# Designing against a Rab-GAP TBC domain: questions along two helices

Target, a Rab-GAP TBC domain-containing protein from Ancylostoma (possibly one domain of it): MCRFTEIFPDCRKLAKLLDNKKSVPELESFMTLYCKKRNVDYKKDSGWIVVLEKILKFDLPPEHLFNVFFAFTTKYIPKETKENAQIYDLFRLLLQYHDPQISSHLDSLKYSPYCYASLWFSTILAGSVDDAVCKALWELYIEKGDPFLIFYMALVLVINARDQLLQVGLEHRESLGPRN

Starting design, a 74-residue minibinder: NDKKKKLKKKIKLFLKYLDKIDDNSEEVKKIKKDLKALLKEIKDDDDDDDDDVKEYPKKFFKLLKKFIMVVIFN

Every structure and every verdict on binding here is computed; none has been measured.

## The end of helix 3, and its middle

Is it true that F73W would leave predicted binding to the target unaffected? Phe73 sits near the end of the binder's helix 3, against the target's Tyr76, Ile77, Pro78, Pro147 and Phe151.

Prediction: No, binding would drop. The model cannot place Trp73 reliably, so there are no new contacts to read. Tryptophan's extra bulk may be hard to fit in this parent. Phe73 stays.

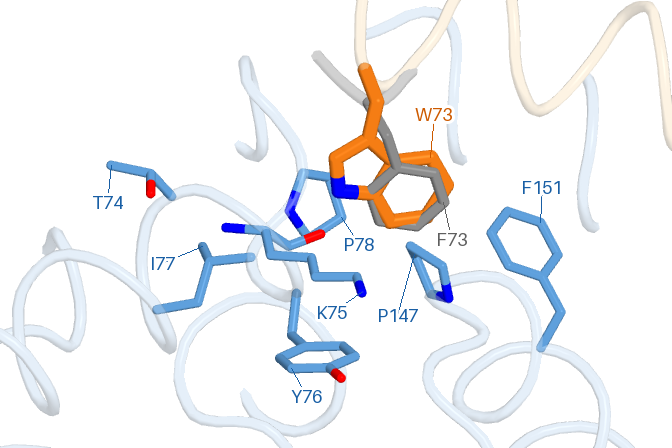
F73W in close-up, with the old side chain in gray, the new one in orange and target residues including Tyr76, Pro78, Pro147 and Phe151 in blue. The close-ups each come from a single predicted structure, whose polar contacts are dashed; only those that persist from model to model count as bonds in the text.

Is the L64F design predicted to bind better or worse than the parent? Leu64, midway along helix 3, touches only the target's Leu94.

Prediction: Stronger binding than the parent's. Phe64 reaches the target's Leu90, Leu93 and Leu94, while binder residues Ile68 and Ile72 each give up one contact, with target Leu94 and Phe151 respectively. A likely reason is that the larger, nonpolar ring covers more of this leucine-rich surface. L64F is carried forward.

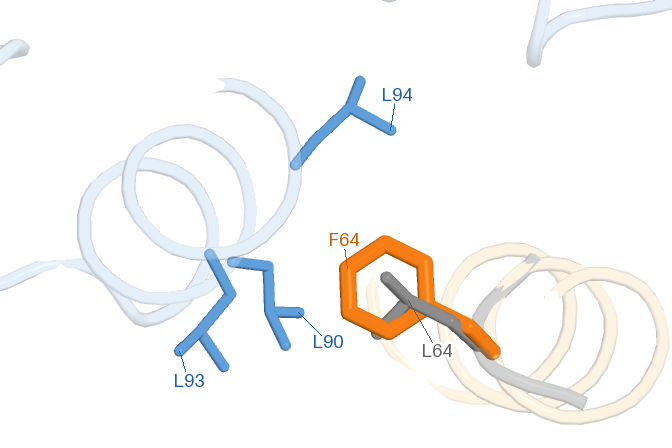
L64F in close-up, with the target's Leu90, Leu93 and Leu94.

Could I72P boost the binder's predicted affinity for the target? Ile72 lies near the end of helix 3. It touches the target's Pro78, Gln86, Ile87 and Leu90, and its backbone hydrogen-bonds with the backbone of target Lys79.

Prediction: No, it likely reduces binding, and by a wide margin. The position of Pro72 can't be modelled with confidence. Proline fits poorly inside a helix, which probably disturbs the segment that carries these contacts. Ile72 stays.

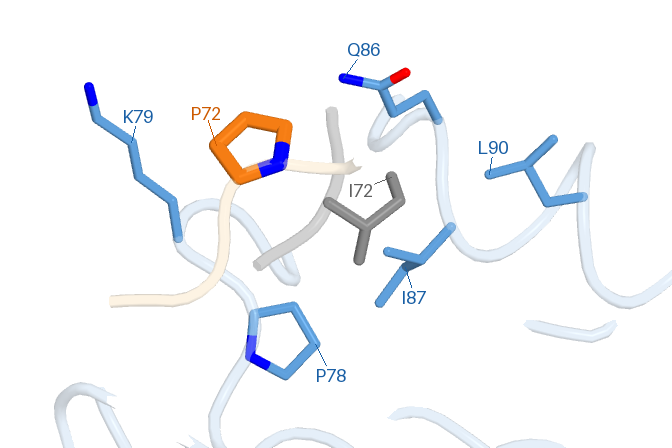
I72P in close-up, with the target's Pro78, Lys79, Gln86, Ile87 and Leu90.

## Helix 1 beside the target's Gln86

Does I21E compromise predicted binding relative to the parent? Ile21, on the binder's helix 1, only grazes the target's Gln86.

Prediction: No, it's an improvement. Glu21 hydrogen-bonds to Gln86, and binder Tyr17 now does so too. The inference is simple: a polar side chain probably suits a polar neighbor better than isoleucine does. I21E joins L64F in the parent.

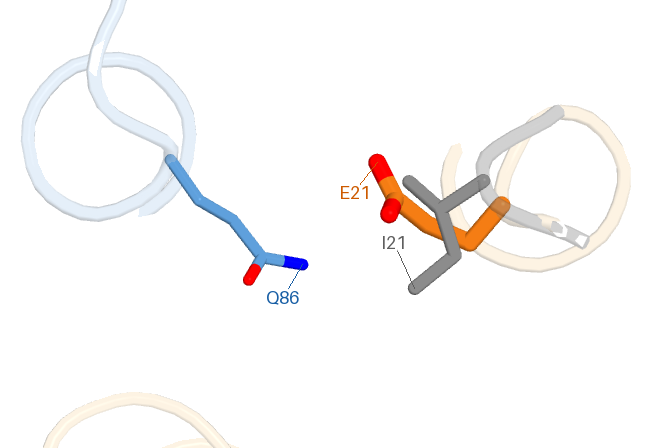
I21E in close-up, with the target's Gln86.

## Along helix 3: positions 73, 64, 71 and 68

How does F73W affect predicted recognition of the target now that the parent has changed? Phe73 still touches the target's Tyr76, Ile77, Pro78, Pro147 and Phe151.

Prediction: Recognition suffers. This time Trp73 is placed clearly. Its side chain hydrogen-bonds to the backbone of target Tyr76, and it touches Tyr76, Pro78, Pro147, Phe148, Ile150 and Phe151. That looks like a richer set than before, so the contacts don't explain the loss. Phe73 stays.

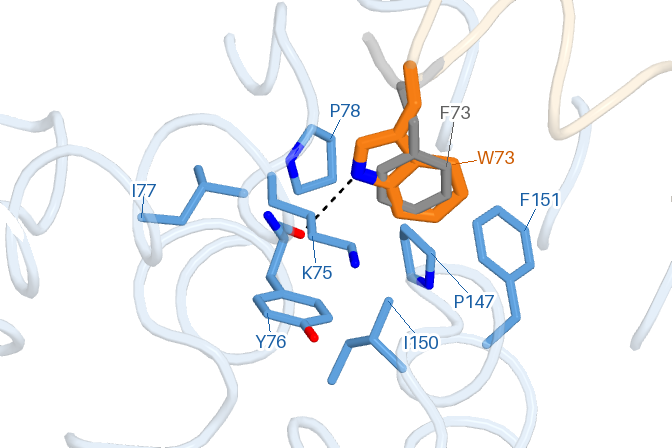
F73W in close-up, in the parent carrying L64F and I21E, with target residues including Tyr76, Pro78, Pro147 and Ile150.

Is it true that F64L, which restores the original leucine, would leave predicted binding unaffected? In the parent, Phe64 touches the target's Leu90, Leu93 and Leu94.

Prediction: No, binding would drop. Leu64 keeps only Leu94, and binder Tyr17 loses Leu93. Binder residues Pro57, Phe61 and Ile72 gain contacts elsewhere, evidently without making up the difference. This mirrors the gain from L64F and again suggests that the broader nonpolar side chain is favored. Phe64 stays.

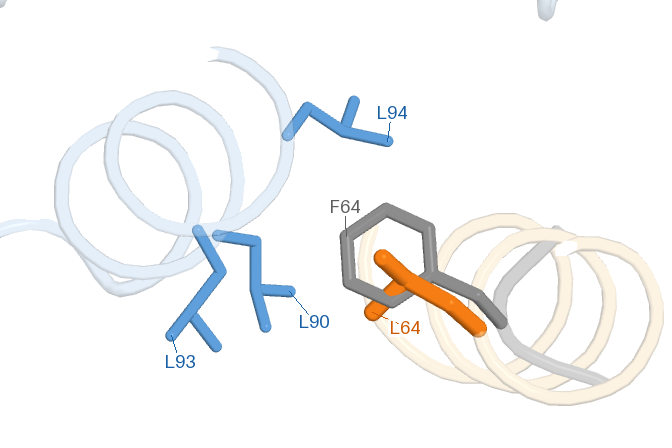
F64L in close-up, with the target's Leu90, Leu93 and Leu94.

Is the V71S design predicted to bind better or worse than the parent? Val71, on helix 3, rests against the target's Gln86.

Prediction: Neither; about the same. Ser71 no longer touches Gln86, but its backbone hydrogen-bonds to target Lys79, and binder Phe67 takes up contact with Gln86. These changes may roughly cancel. Val71 stays.

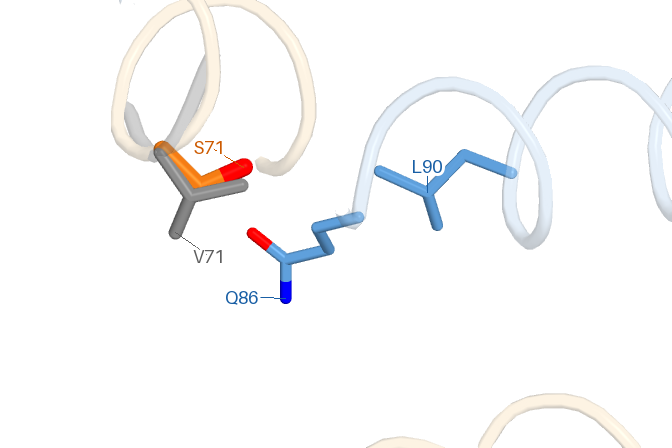
V71S in close-up, with the target's Gln86 and Leu90.

Could I68T boost the binder's predicted affinity for the target? Ile68, one turn beyond Phe64 on helix 3, touches the target's Leu90, Phe148 and Phe151.

Prediction: Yes, it likely boosts binding. Thr68 touches the same three residues. Elsewhere, binder Lys6 and Phe61 gain contact with target Tyr97, and Tyr17 gains a hydrogen bond to Asp89. Against that, Phe60 loses Tyr97, and Phe61 loses Phe148 and Tyr152. With gains and losses this mixed, the contacts don't settle why threonine does better. I68T is carried forward.

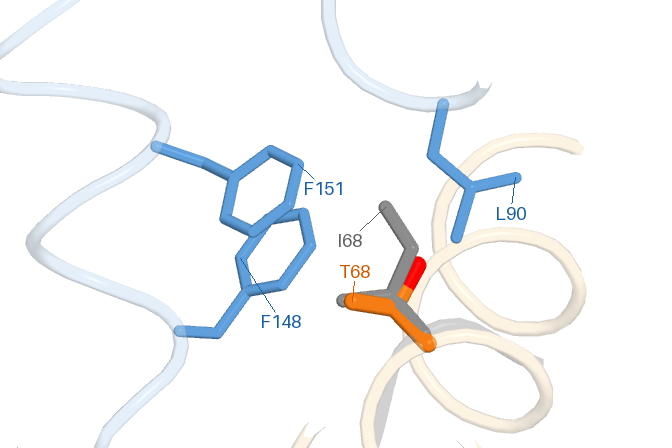
I68T in close-up, with the target's Leu90, Phe148 and Phe151.

Does T68G compromise predicted binding relative to this new parent? Thr68 touches the target's Leu90, Phe148 and Phe151.

Prediction: Yes, it compromises it severely. Gly68 makes only marginal contact with Leu90 and Phe148, and Lys6 loses Tyr97. A new backbone hydrogen bond from binder Asn74 to target Lys79 does not rescue the design. Glycine has no side chain to fill the space, which probably accounts for much of the loss. Thr68 stays.

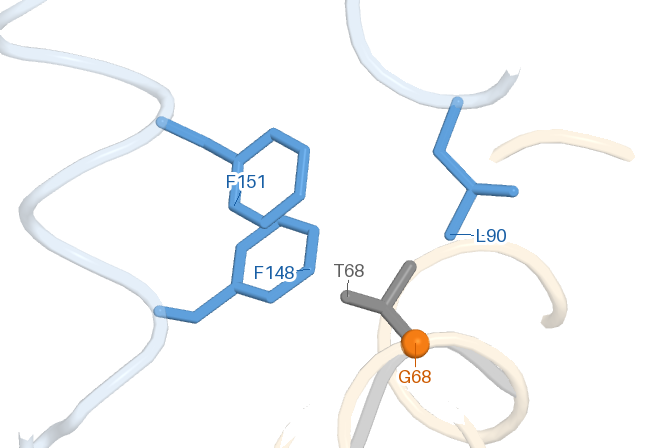
T68G in close-up, with the target's Leu90, Phe148 and Phe151.

What does F73L do to predicted recognition of the target? Phe73 now touches the target's Tyr76, Pro78, Pro147 and Phe151.

Prediction: Recognition suffers greatly. Leu73 lies only near Lys79 and loses all four of those neighbors. Lys6 also loses Tyr97, and Tyr17 loses its hydrogen bond to Gln86. Leucine is smaller and lacks an aromatic ring, so it is probably a poor substitute here. Phe73 stays.

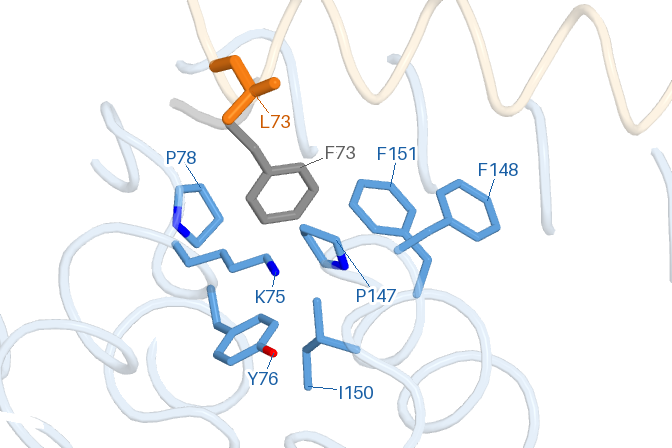
F73L in close-up, with target residues including Tyr76, Pro78, Pro147 and Phe151.

Is it true that F73W would leave predicted binding unaffected in the parent with Thr68? Phe73 has the same four target neighbors as in the preceding question.

Prediction: Yes, essentially unaffected. Trp73's side chain hydrogen-bonds to the backbone of Tyr76, and it touches Tyr76, Pro78, Pro147, Phe148, Ile150 and Phe151, while Lys6 loses Tyr97. These are the contacts Trp73 makes in the earlier parent, where it is predicted to hurt. The effect seems to depend on the surrounding sequence, in a way the contacts don't reveal. Phe73 stays.

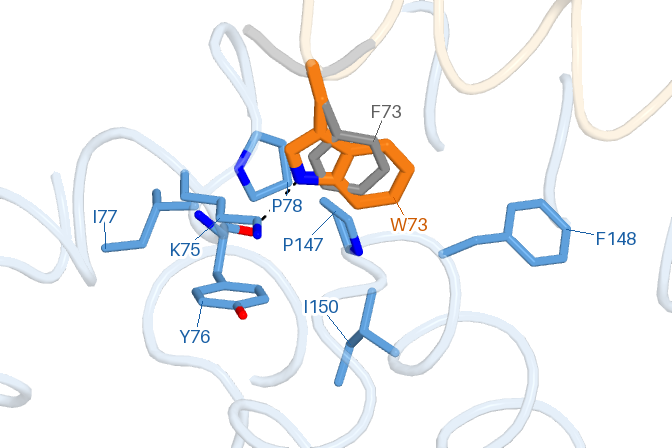
F73W in close-up, in the parent that also carries I68T, with target residues including Tyr76, Pro147, Phe148 and Ile150.

## Both helices at once

Is a design combining K10F, M69Y and F73W predicted to bind better or worse than the parent? Lys10, on helix 1, touches the target's Tyr97. Met69, on helix 3, touches Pro147, and Phe73 touches Tyr76, Pro78, Pro147 and Phe151.

Prediction: Stronger binding than the parent's. Phe10 touches Leu93 and Tyr97. Tyr69 hydrogen-bonds to Asp146 and also touches Pro147 and Phe148. Trp73 hydrogen-bonds to the backbone of Tyr76 and touches Tyr76, Pro147, Phe148 and Ile150. Added aromatic and polar contacts may explain the gain, but no single substitution can claim it; F73W alone leaves this same parent level. All three are carried forward.

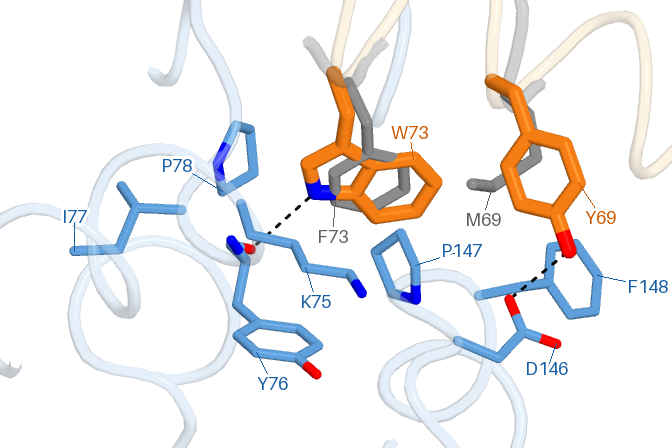
F73W and M69Y in close-up, with target residues including Tyr76, Asp146, Pro147 and Phe148.

Could K65R boost the binder's predicted affinity? Lys65, on helix 3, forms a salt bridge with the target's Asp146 and touches Phe148.

Prediction: No, binding likely stays level. Arg65 keeps Phe148 but not the salt bridge, and Trp73 regains Phe151. Keeping a positive charge near Asp146 may help to limit the cost. Lys65 stays.

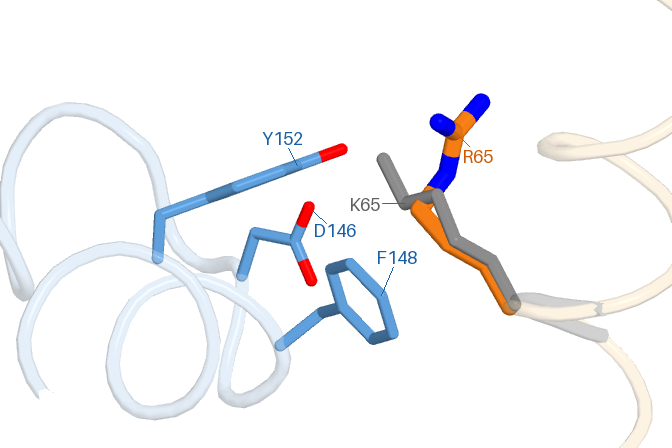
K65R in close-up, with the target's Asp146, Phe148 and Tyr152.

Does the set E21Q, K65N and V71G compromise predicted binding? Glu21 hydrogen-bonds to the target's Gln86 but lies near the like-charged Asp89. Lys65 pairs with Asp146 and touches Phe148, and Val71 touches Gln86.

Prediction: Yes, it compromises it severely. None of the three new residues can be placed reliably. Losing the positive charge at 65 and putting flexible glycine into helix 3 could both contribute, but the substitutions are not separated. The parent is unchanged.

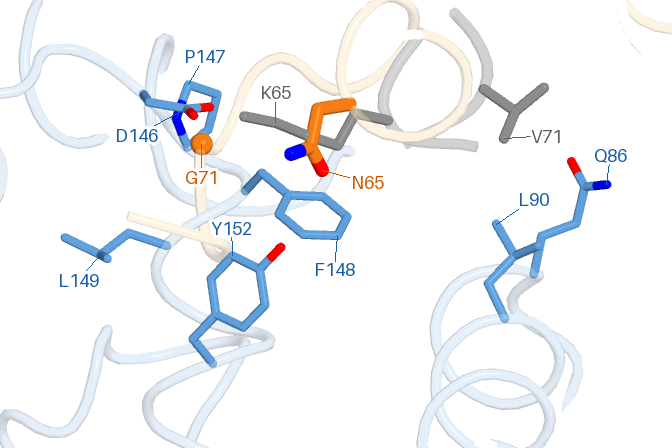
K65N and V71G in close-up, the variant laid onto the earlier design's pose, with target residues including Gln86, Asp146 and Phe148.

What do L7I, Y17L and I72V together do to predicted recognition? Leu7 lies at the fringe of the target's Tyr97. Tyr17 hydrogen-bonds to Gln86 and touches Asp89, Leu90 and Leu93. Ile72 touches Pro78, Ile87, Leu90 and Phe151, and shares a backbone hydrogen bond with Lys79.

Prediction: Recognition looks essentially the same. Ile7 changes little. Leu17 loses Gln86 and Leu93, and Val72 loses Leu90 and Phe151 but keeps the backbone bond. Binder Phe14 and Phe64 pick up Leu93, and Phe10 adds Gln96, so the nonpolar contact may simply be redistributed. The parent is unchanged.

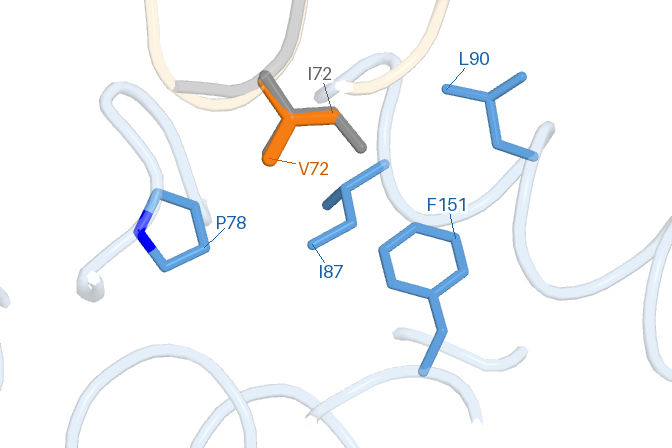
I72V in close-up, with the target's Pro78, Ile87, Leu90 and Phe151.

Is it true that Y17F, Y69F and N74Q together would leave predicted binding unaffected? Tyr17 hydrogen-bonds to the target's Gln86 and Tyr69 to Asp146, each with nonpolar contacts besides. Asn74's backbone hydrogen-bonds to Lys79.

Prediction: No, binding would drop. Phe17 and Phe69 keep their nonpolar contacts but lose the hydrogen bonds, and Gln74 only skims Lys79. Lost polar contacts are a plausible cause, though which one matters most is unknown. The parent is unchanged.

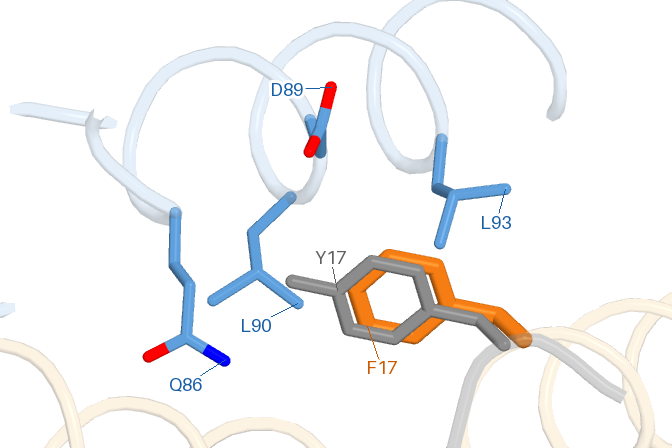
Y17F in close-up, with the target's Gln86, Asp89, Leu90 and Leu93.

Is a design with K6F, F64V and Y69R predicted to bind better or worse than the parent? Lys6's side chain hydrogen-bonds to the backbone of the target's Tyr97. Phe64 touches Leu90, Leu94 and Phe148, while Tyr69 hydrogen-bonds to Asp146 and touches Pro147 and Phe148.

Prediction: Far worse than the parent. None of the new side chains has a dependable position. Valine's smaller size at 64 may contribute, in keeping with F64L, but the three effects cannot be separated. The parent is unchanged.

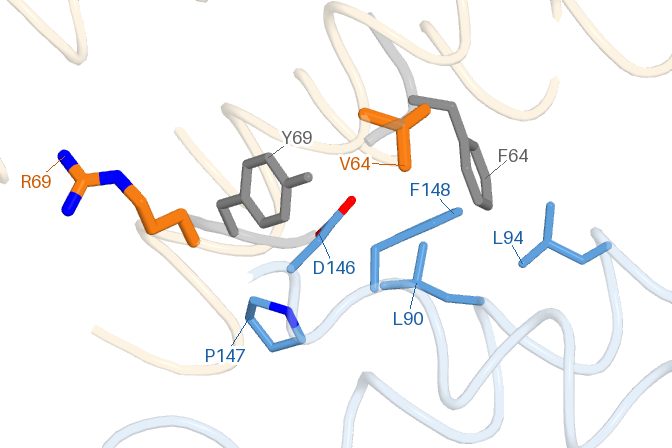
F64V and Y69R in close-up, with the target's Leu90, Leu94, Asp146, Pro147 and Phe148.

## The assembled interface

The best design overall is the parent carrying L64F, I21E, I68T, K10F, M69Y and F73W. Its predicted binding is far stronger than that of the starting design.

Final design: NDKKKKLKKFIKLFLKYLDKEDDNSEEVKKIKKDLKALLKEIKDDDDDDDDDVKEYPKKFFKLFKKFTYVVIWN

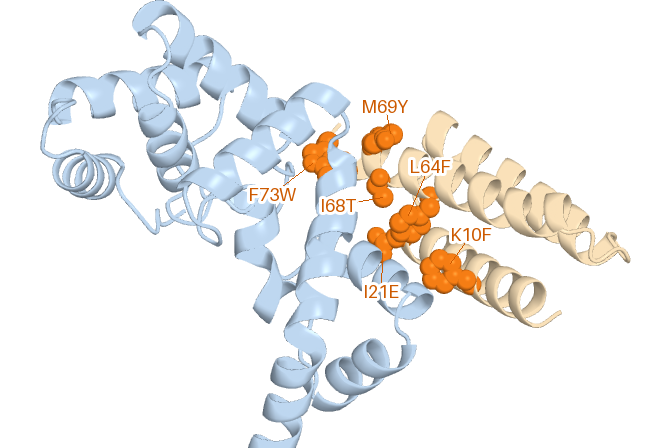
The whole final complex, with the target in pale blue, the binder in pale orange and the side chains that differ from the start as orange spheres.

## What this target wants from a binder

The predictions favor a helix 3 that lays nonpolar side chains along the target's Leu90, Leu94, Pro147 and Phe148. Position 64 wants phenylalanine; leucine is worse in both directions of the swap. Position 73 wants an aromatic residue: leucine fails badly, and tryptophan's value depends on its surroundings. Position 72 suits isoleucine, with valine tolerated in one combination, and proline should be avoided. Position 68 favors threonine over isoleucine, and glycine is to be avoided.

Polar partners matter at the edges. At position 21, glutamate beside the target's Gln86 is favored over isoleucine. Lysine or arginine serves at 65, near Asp146. Serine is tolerated at 71.

Other lessons stay tentative. Phenylalanine at 10 and tyrosine at 69 arrived together with tryptophan at 73, so their separate worth is unknown. Tyrosine at 17 hydrogen-bonds to Gln86, yet one combination without it holds level and another falls. Glycine at 71, asparagine at 65, and the changes at 6 and 69 in the last combination appear only in failing groups, which is reason for caution rather than a verdict on each.